Interface mutations in a minibinder designed against an Abiotrophia MarR family regulator

The starting design was a 76-residue helical minibinder that laid its first helix across a largely helical surface of the target, a MarR family transcriptional regulator from Abiotrophia. All structures and binding effects described here were computed, and none was measured.

Target sequence: MHQELALKVVVGLVRTSGKLLQFLKSDITHYGLNTTEFGVLELLYSKGEFPVQQIAKKILISSSSTTYTINQLESKGFVVRRVDPKDRRVAYISLSPSGYDLMKDIFPEHAARLDQIFGKLSETELKRLSTLLKKIKFDSIE

Starting design: PNRIEILAILAALYFRELKLIIKENQLEIFLQYLQSQPSSEDIDAQIAETRRQLAQVAIQMAATRREIDKYERMLQ

Predicted complex (target, then binder):
Amino acid sequence: MHQELALKVVVGLVRTSGKLLQFLKSDITHYGLNTTEFGVLELLYSKGEFPVQQIAKKILISSSSTTYTINQLESKGFVVRRVDPKDRRVAYISLSPSGYDLMKDIFPEHAARLDQIFGKLSETELKRLSTLLKKIKFDSIE
Amino acid sequence: PNRIEILAILAALYFRELKLIIKENQLEIFLQYLQSQPSSEDIDAQIAETRRQLAQVAIQMAATRREIDKYERMLQ
């Protein structure tokens, strides 16, 4: 019984993750961004300024994809580049005023749409689900 | 197969589907990059290859969905 229920949970988690990813992609593209562009903007919005190399590391994409994405965001006017005065090959990336305003407008709507996905769950059920997900540990399994 | 075996197969199939969704998104983003570049024989060839890979992902997605449906029916 426990093993069968655990496998049902695995199936449900993986299936739901795929549906959530497709929803996120659709929602983000509604704002004229691809998911990598949104990832960079969200990182800069929440954490501030980073060198290009650190952005690639934090959003887990290749350096060439990161450089292209930053160039696209710069051409759209959403990020600004500051060259390190000590090493001209290092560039720091941050939001422009337009990029900040874009994220300020997008974030509440995006959060509201994410909340709607869970509309059939009560606050108590959401709290319980969040707690249960944190109980799943992989660190004792190698 | 028993129910445990069916569920394990479904877990693997849904994981394959998730990987295909991720690959599709990555290919679509790469296609946007290529389409933003000045036209050249190299760029045009990469566009054609990227579109071929997207078509292959679509075929694999449909096949994976059919297998999922098969094993979901076996649980009923």

At one end of the interface, binder R3, I4 and L7 met target Q3, E4, L7 and K8. In the middle, binder Y14, F15, L18, I21 and I22 covered a largely nonpolar stretch running from target V11 to Q22 and including the charged R15. Further along, binder E24 and E28 formed salt bridges with target K25, while binder N25 and Q32 hydrogen-bonded to target T35 and N34, respectively. Binder I29 rested against target N34, and binder Y33 against target Y68. Each variant was built on, and compared with, the best design so far, termed the template.

The first variant combined R3E, N25V and E28A. Binder R3 had paired with target E4 while lying near the like-charged K8, N25 had hydrogen-bonded to target T35, and E28 had paired with target K25. The prediction was that these mutations probably impaired binding, and the starting design remained the template. The variant could not be placed reliably on the target, so its contacts were unknown. Removing three polar interactions at once was a plausible cause, although their shares could not be separated.

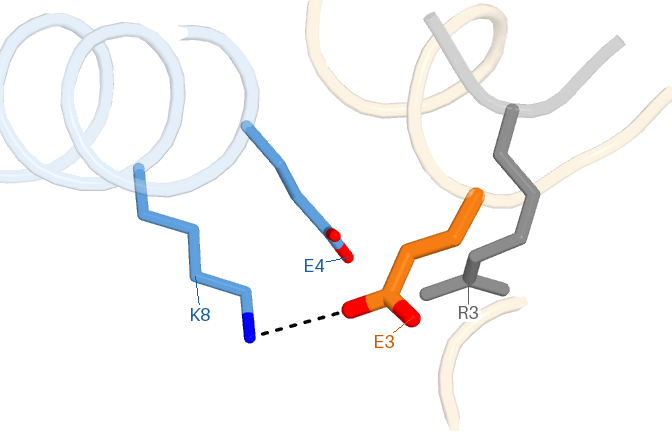
Binder mutation R3E near target E4 and K8, with the old side chain in gray, the new one in orange and target residues in blue. Dashes in these pictures mark polar contacts in a single prediction; the text goes by what most predictions agree on, which may be fewer bonds.

The second variant carried L7Y, Y14E and F30W. Binder L7 had lain against target E4, L7 and K8, and Y14 against target V11, V14 and R15, whereas F30 had no persistent partner. Swapping in these residues was predicted to yield a stronger binder, and the variant became the template. Y7 kept the same neighbors, E14 stayed against target V14 and R15 and formed a salt bridge with the latter, and W30 grazed target S64. Among other adjustments, E72 on the second binder helix also paired with R15. Better charge complementarity around this arginine may have contributed, but no single mutation could be credited.

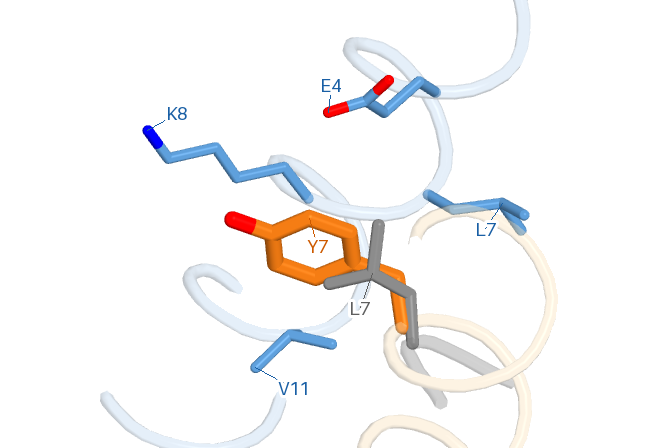
Binder mutation L7Y with target E4, L7, K8 and V11.

Next came L18A with E28H. In the template, L18 touched target V14 and E28 paired with target K25. These mutations within the binding region strongly disfavored modelled binding and were not retained. No dependable bound arrangement emerged. Alanine offers much less nonpolar surface than leucine, and histidine lacks the negative charge of glutamate, so both the central packing and the lysine pairing may have suffered.

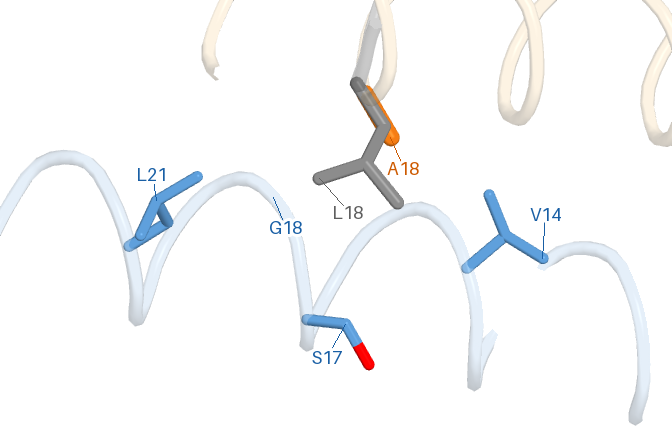
Binder mutation L18A with target V14, S17, G18 and L21.

The fourth variant paired I4N with Y33L. Binder I4 had contacted target M1, Q3 and E4, and Y33 had leaned on target Y68. Predicted binding after these mutations remained comparable, and the template was unchanged. N4 touched only target E4, while L33 maintained the contact with Y68. Unless the two effects cancelled, neither a hydrophobic residue at position 4 nor an aromatic ring at position 33 appeared essential.

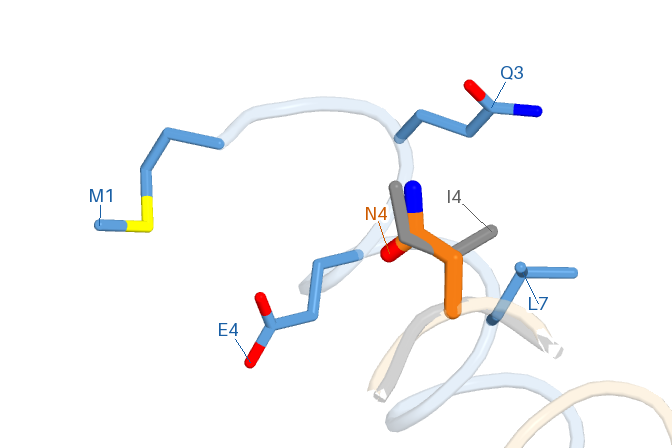
Binder mutation I4N with target M1, Q3, E4 and L7.

The fifth variant introduced E14L, L18K and I22R. Binder E14 had touched target V14 and paired with R15, L18 had also met V14, and I22 had brushed target L21. The computed result pointed to a probable large loss in affinity, and the mutations were discarded. The position of the binder was too uncertain to assign contacts. By inference, removing an acid beside target R15 and adding two positive charges was a poor match for a nonpolar patch flanked by basic residues.

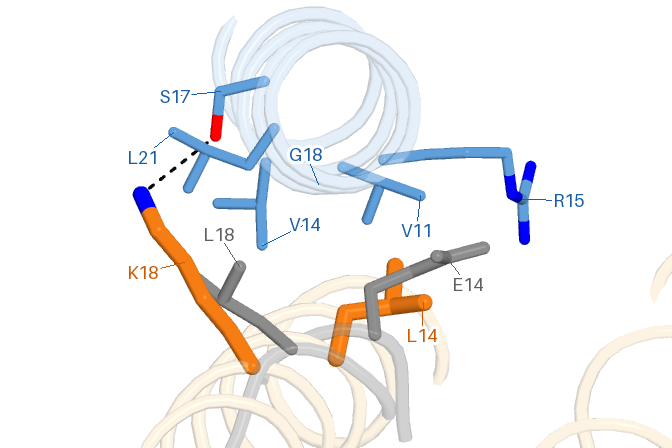
Binder mutations E14L and L18K with target V11, V14, R15, S17, G18 and L21.

The single mutation N25D replaced an asparagine that hydrogen-bonded to target T35. It seemed to help predicted binding greatly and was carried into the template. D25 preserved the hydrogen bond and now sat closely against both target T35 and K25. Because aspartate is nearly the same size as asparagine, the likely benefit was its negative charge near K25, alongside binder E24 and E28, although D25 showed no salt bridge of its own.

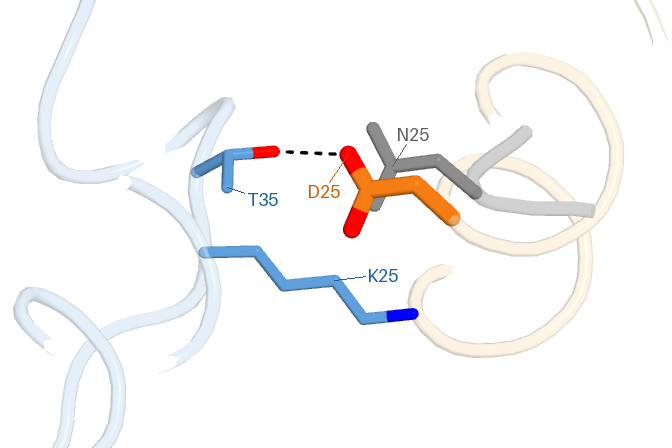
Binder mutation N25D with target K25 and T35.

The seventh variant comprised L18F, I29Q and W30E. Binder L18 had contacted target V14 and I29 had contacted target N34, while W30 had no consistent contact in this template. Together the mutations probably impaired binding, according to the prediction, and none was kept. F18 lay against target S17 and G18 instead of V14, and binder I22 lost touch with target L21. Q29 stayed beside target N34 and added hydrogen bonds to T35 and T36, whereas E30 found no lasting partner. Disturbed central packing may have outweighed the new hydrogen bonds, though the loss of the tryptophan could also have mattered.

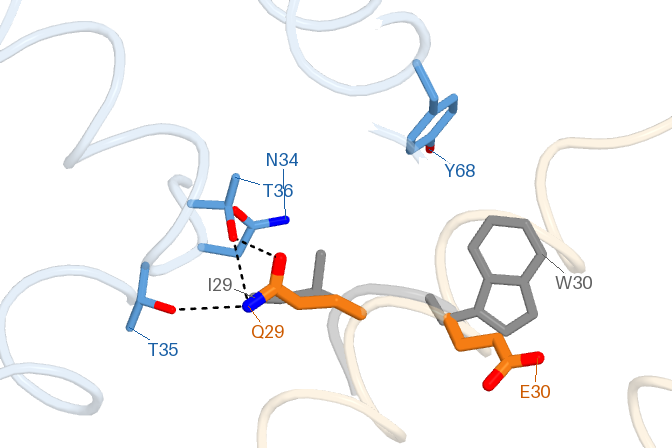
Binder mutations I29Q and W30E with target N34, T35, T36 and Y68.

E14S was then combined with M61S. Binder E14 had engaged target V14 and R15, and M61, on the second helix, had only skimmed target Q22. Swapping in the two serines was expected to leave a much weaker binder, so the template stood. S14 still touched V14 but no longer reached R15, S61 made no stable contact, and the binder shifted on the target. Loss of the salt bridge from position 14 was the most evident explanation, but an effect of M61S could not be excluded.

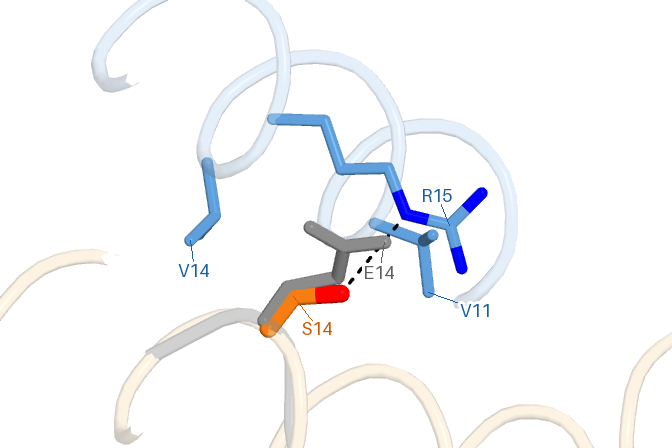
Binder mutation E14S with target V11, V14 and R15.

The ninth variant, Q32E, altered a glutamine that hydrogen-bonded to N34 in a target loop. This mutation within the binding region had a neutral influence on predicted binding and was not adopted. E32 also hydrogen-bonded to N34. Glutamate and glutamine have similar reach and can both accept a hydrogen bond, which apparently mattered more here than charge.

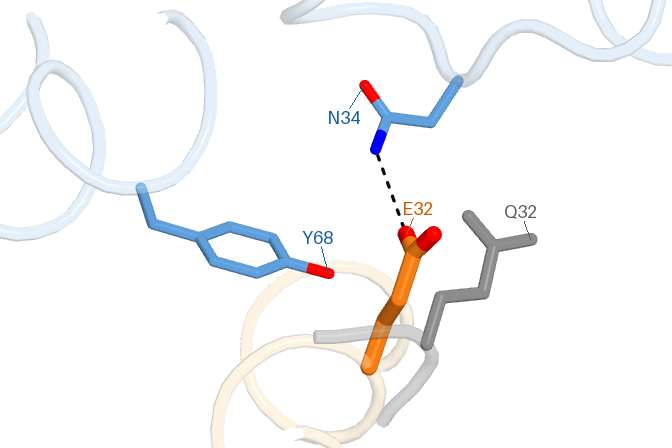
Binder mutation Q32E with target N34 and Y68.

In the tenth variant, E28W and Q32N replaced a salt-bridge partner of target K25 and the hydrogen-bond partner of target N34. Computed binding deteriorated sharply, and the template was retained. W28 made only glancing contact with K25, and N32 had no persistent contact. Tryptophan could not supply the lost charge, and asparagine, one methylene shorter than glutamine, probably fell short of N34. Either change could have dominated.

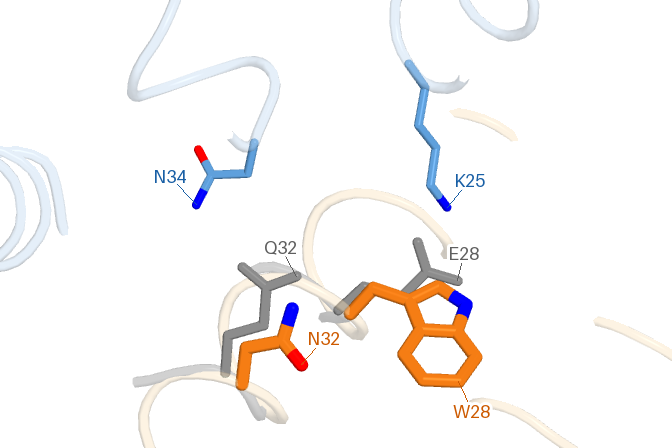
Binder mutations Q32N and E28W with target K25 and N34.

The eleventh variant carried I4E and E72D. In this template, binder I4 lay against target Q3, E4 and L7, and E72 paired with target R15. The prediction indicated a probable gain in affinity, and both mutations entered the template. The new binder E4 contacted target Q3 and E4, hydrogen-bonding to the former and to the backbone of the latter, while D72 preserved the salt bridge. The gain might have arisen from a polar residue suiting the start of the target helix, from the shorter acid at position 72, or from both.

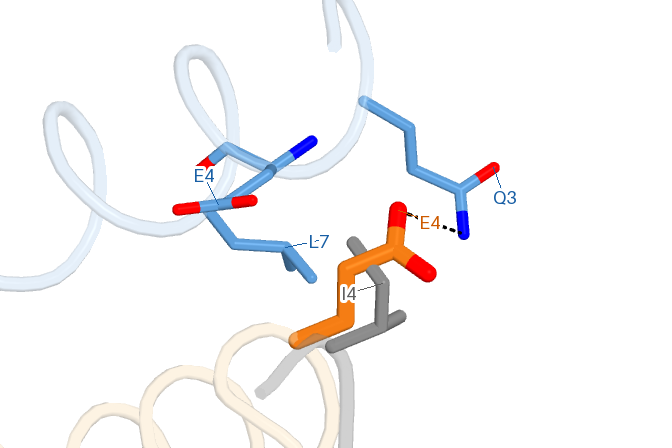
Binder mutation I4E with target Q3, E4 and L7.

The next variant combined E4D with the reversion D72E. Binder E4 had hydrogen-bonded to target Q3 and the backbone of target E4, and D72 had paired with target R15. The exchange seemed to hurt modelled binding and was dropped. D4 kept the bond to Q3 and touched target L7, but lost the backbone bond and brought its charge close to that of target E4. E72 still paired with R15. Repulsion at position 4 was a reasonable explanation, although the reversion may also have undone a benefit.

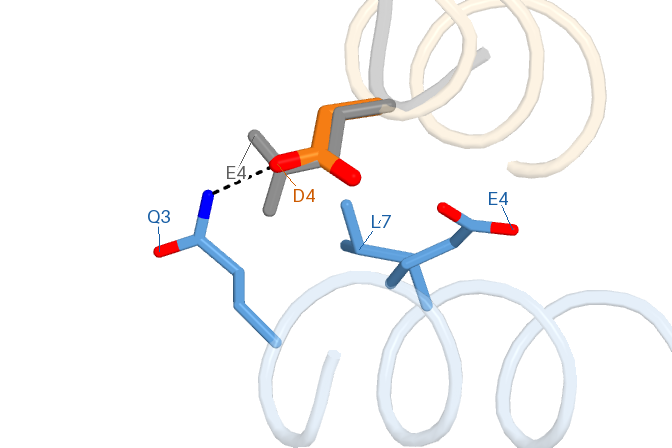
Binder mutation E4D with target Q3, E4 and L7.

Y7Q and F15V replaced two aromatic residues. Binder Y7 had spanned target E4, L7 and K8, and F15 had lightly touched target V14. In the prediction, the pair probably impaired binding severely, and neither was kept. Q7 retained target L7 and K8 but lost E4, V15 rested against V14, and binder D25 lost its contact with target K25. These modest changes did not fully explain so large an effect, though the rings may have provided interface coverage or support for the binder's own fold.

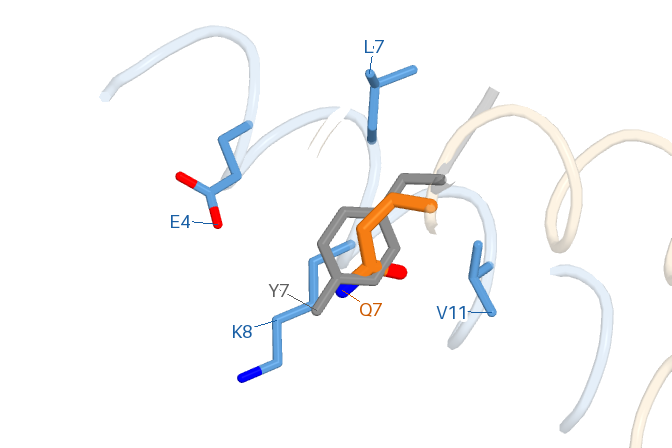
Binder mutation Y7Q with target E4, L7, K8 and V11.

The fourteenth variant, E28K, changed a glutamate that formed a salt bridge with target K25. Swapping in lysine was predicted to leave a far weaker binder, and E28 stayed in the template. K28 placed its positive charge near K25, presumably turning attraction into repulsion. This mutation isolated position 28 and agreed with the poorer predictions for the combinations containing alanine, histidine or tryptophan there.

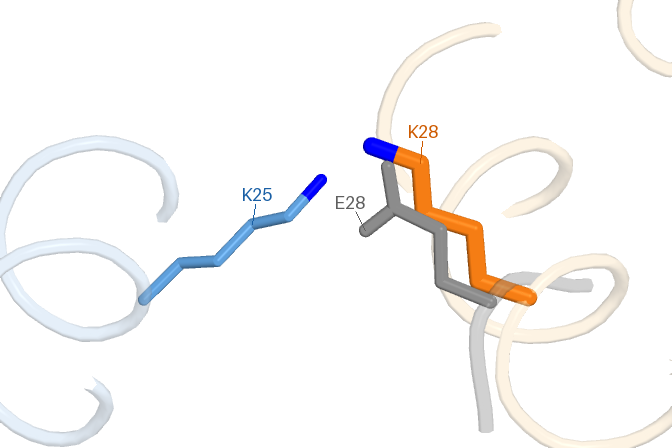
Binder mutation E28K with target K25.

E4T replaced the binder glutamate that hydrogen-bonded to target Q3 and the backbone of target E4. This mutation at the edge of the binding region had a neutral influence on computed binding, leaving the template unchanged. T4 touched Q3 and made neither hydrogen bond. Those bonds therefore appeared dispensable, which cautioned against attributing the earlier gain from I4E and E72D to them.

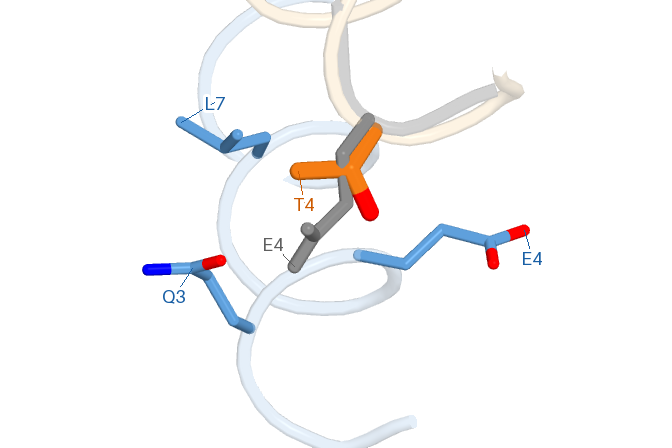
Binder mutation E4T with target Q3, E4 and L7.

The sixteenth variant joined L18H with W30A. Binder L18 had contacted target V14, and W30 in this template lay against target Y68. Predicted binding after these mutations deteriorated markedly, and they were not retained. H18 touched target V14, S17 and L21 and hydrogen-bonded to S17, whereas A30 made no lasting contact. The cost of partly burying a polar ring, the loss of the tryptophan, or both may have outweighed the added contacts.

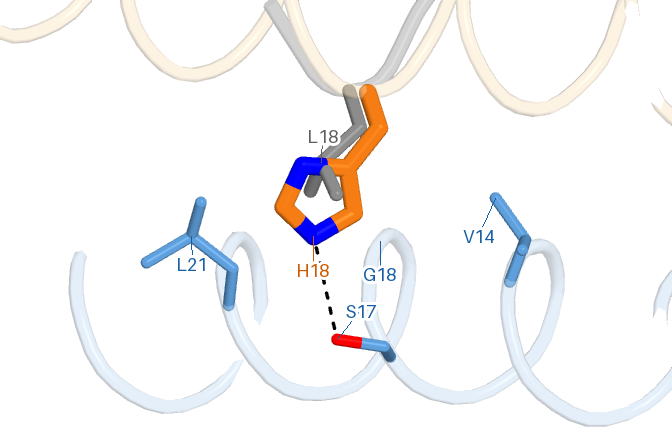
Binder mutation L18H with target V14, S17, G18 and L21.

The best design overall was the eleventh variant, which differed from the start by I4E, L7Y, Y14E, N25D, F30W and E72D. It was predicted to bind far better than the starting design, and its interface was modelled with confidence.

Final design: PNREEIYAILAALEFRELKLIIKEDQLEIWLQYLQSQPSSEDIDAQIAETRRQLAQVAIQMAATRREIDKYDRMLQ

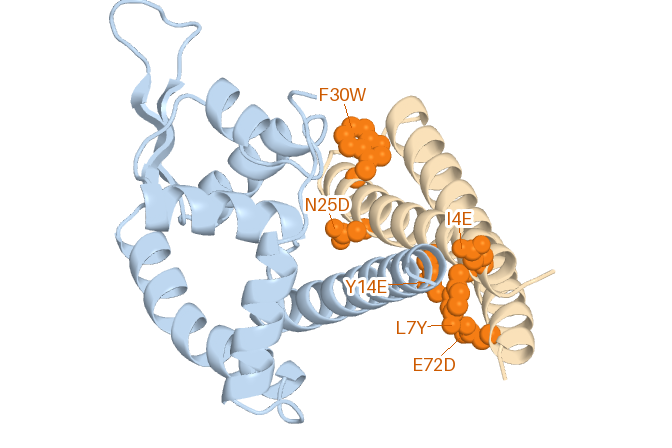
The final complex, with the target in pale blue, the binder in pale orange and side chains that differ from the start as orange spheres.

Overall, the predictions favored a binder helix with a nonpolar center and acidic side chains facing target K25 and R15. The firmest evidence, from single mutations, supported aspartate at binder position 25 and glutamate at 28, which joined E24 around K25. Combined mutations suggested glutamate at 14, accompanied by an acid at 72, for R15. They were also consistent with keeping aromatic residues at binder positions 7, 15 and 30, and leucine at 18 against target V14, with binder I21 and I22 covering target L21. Binder position 32 accepted glutamine or glutamate for its hydrogen bond to target N34, position 4 accepted glutamate or threonine, and position 33 appeared to tolerate leucine. The predictions disfavored a positive charge at 28 and, less separably, any tested replacement of L18, loss of the acid at 14, a shorter side chain at 32 and aspartate at 4.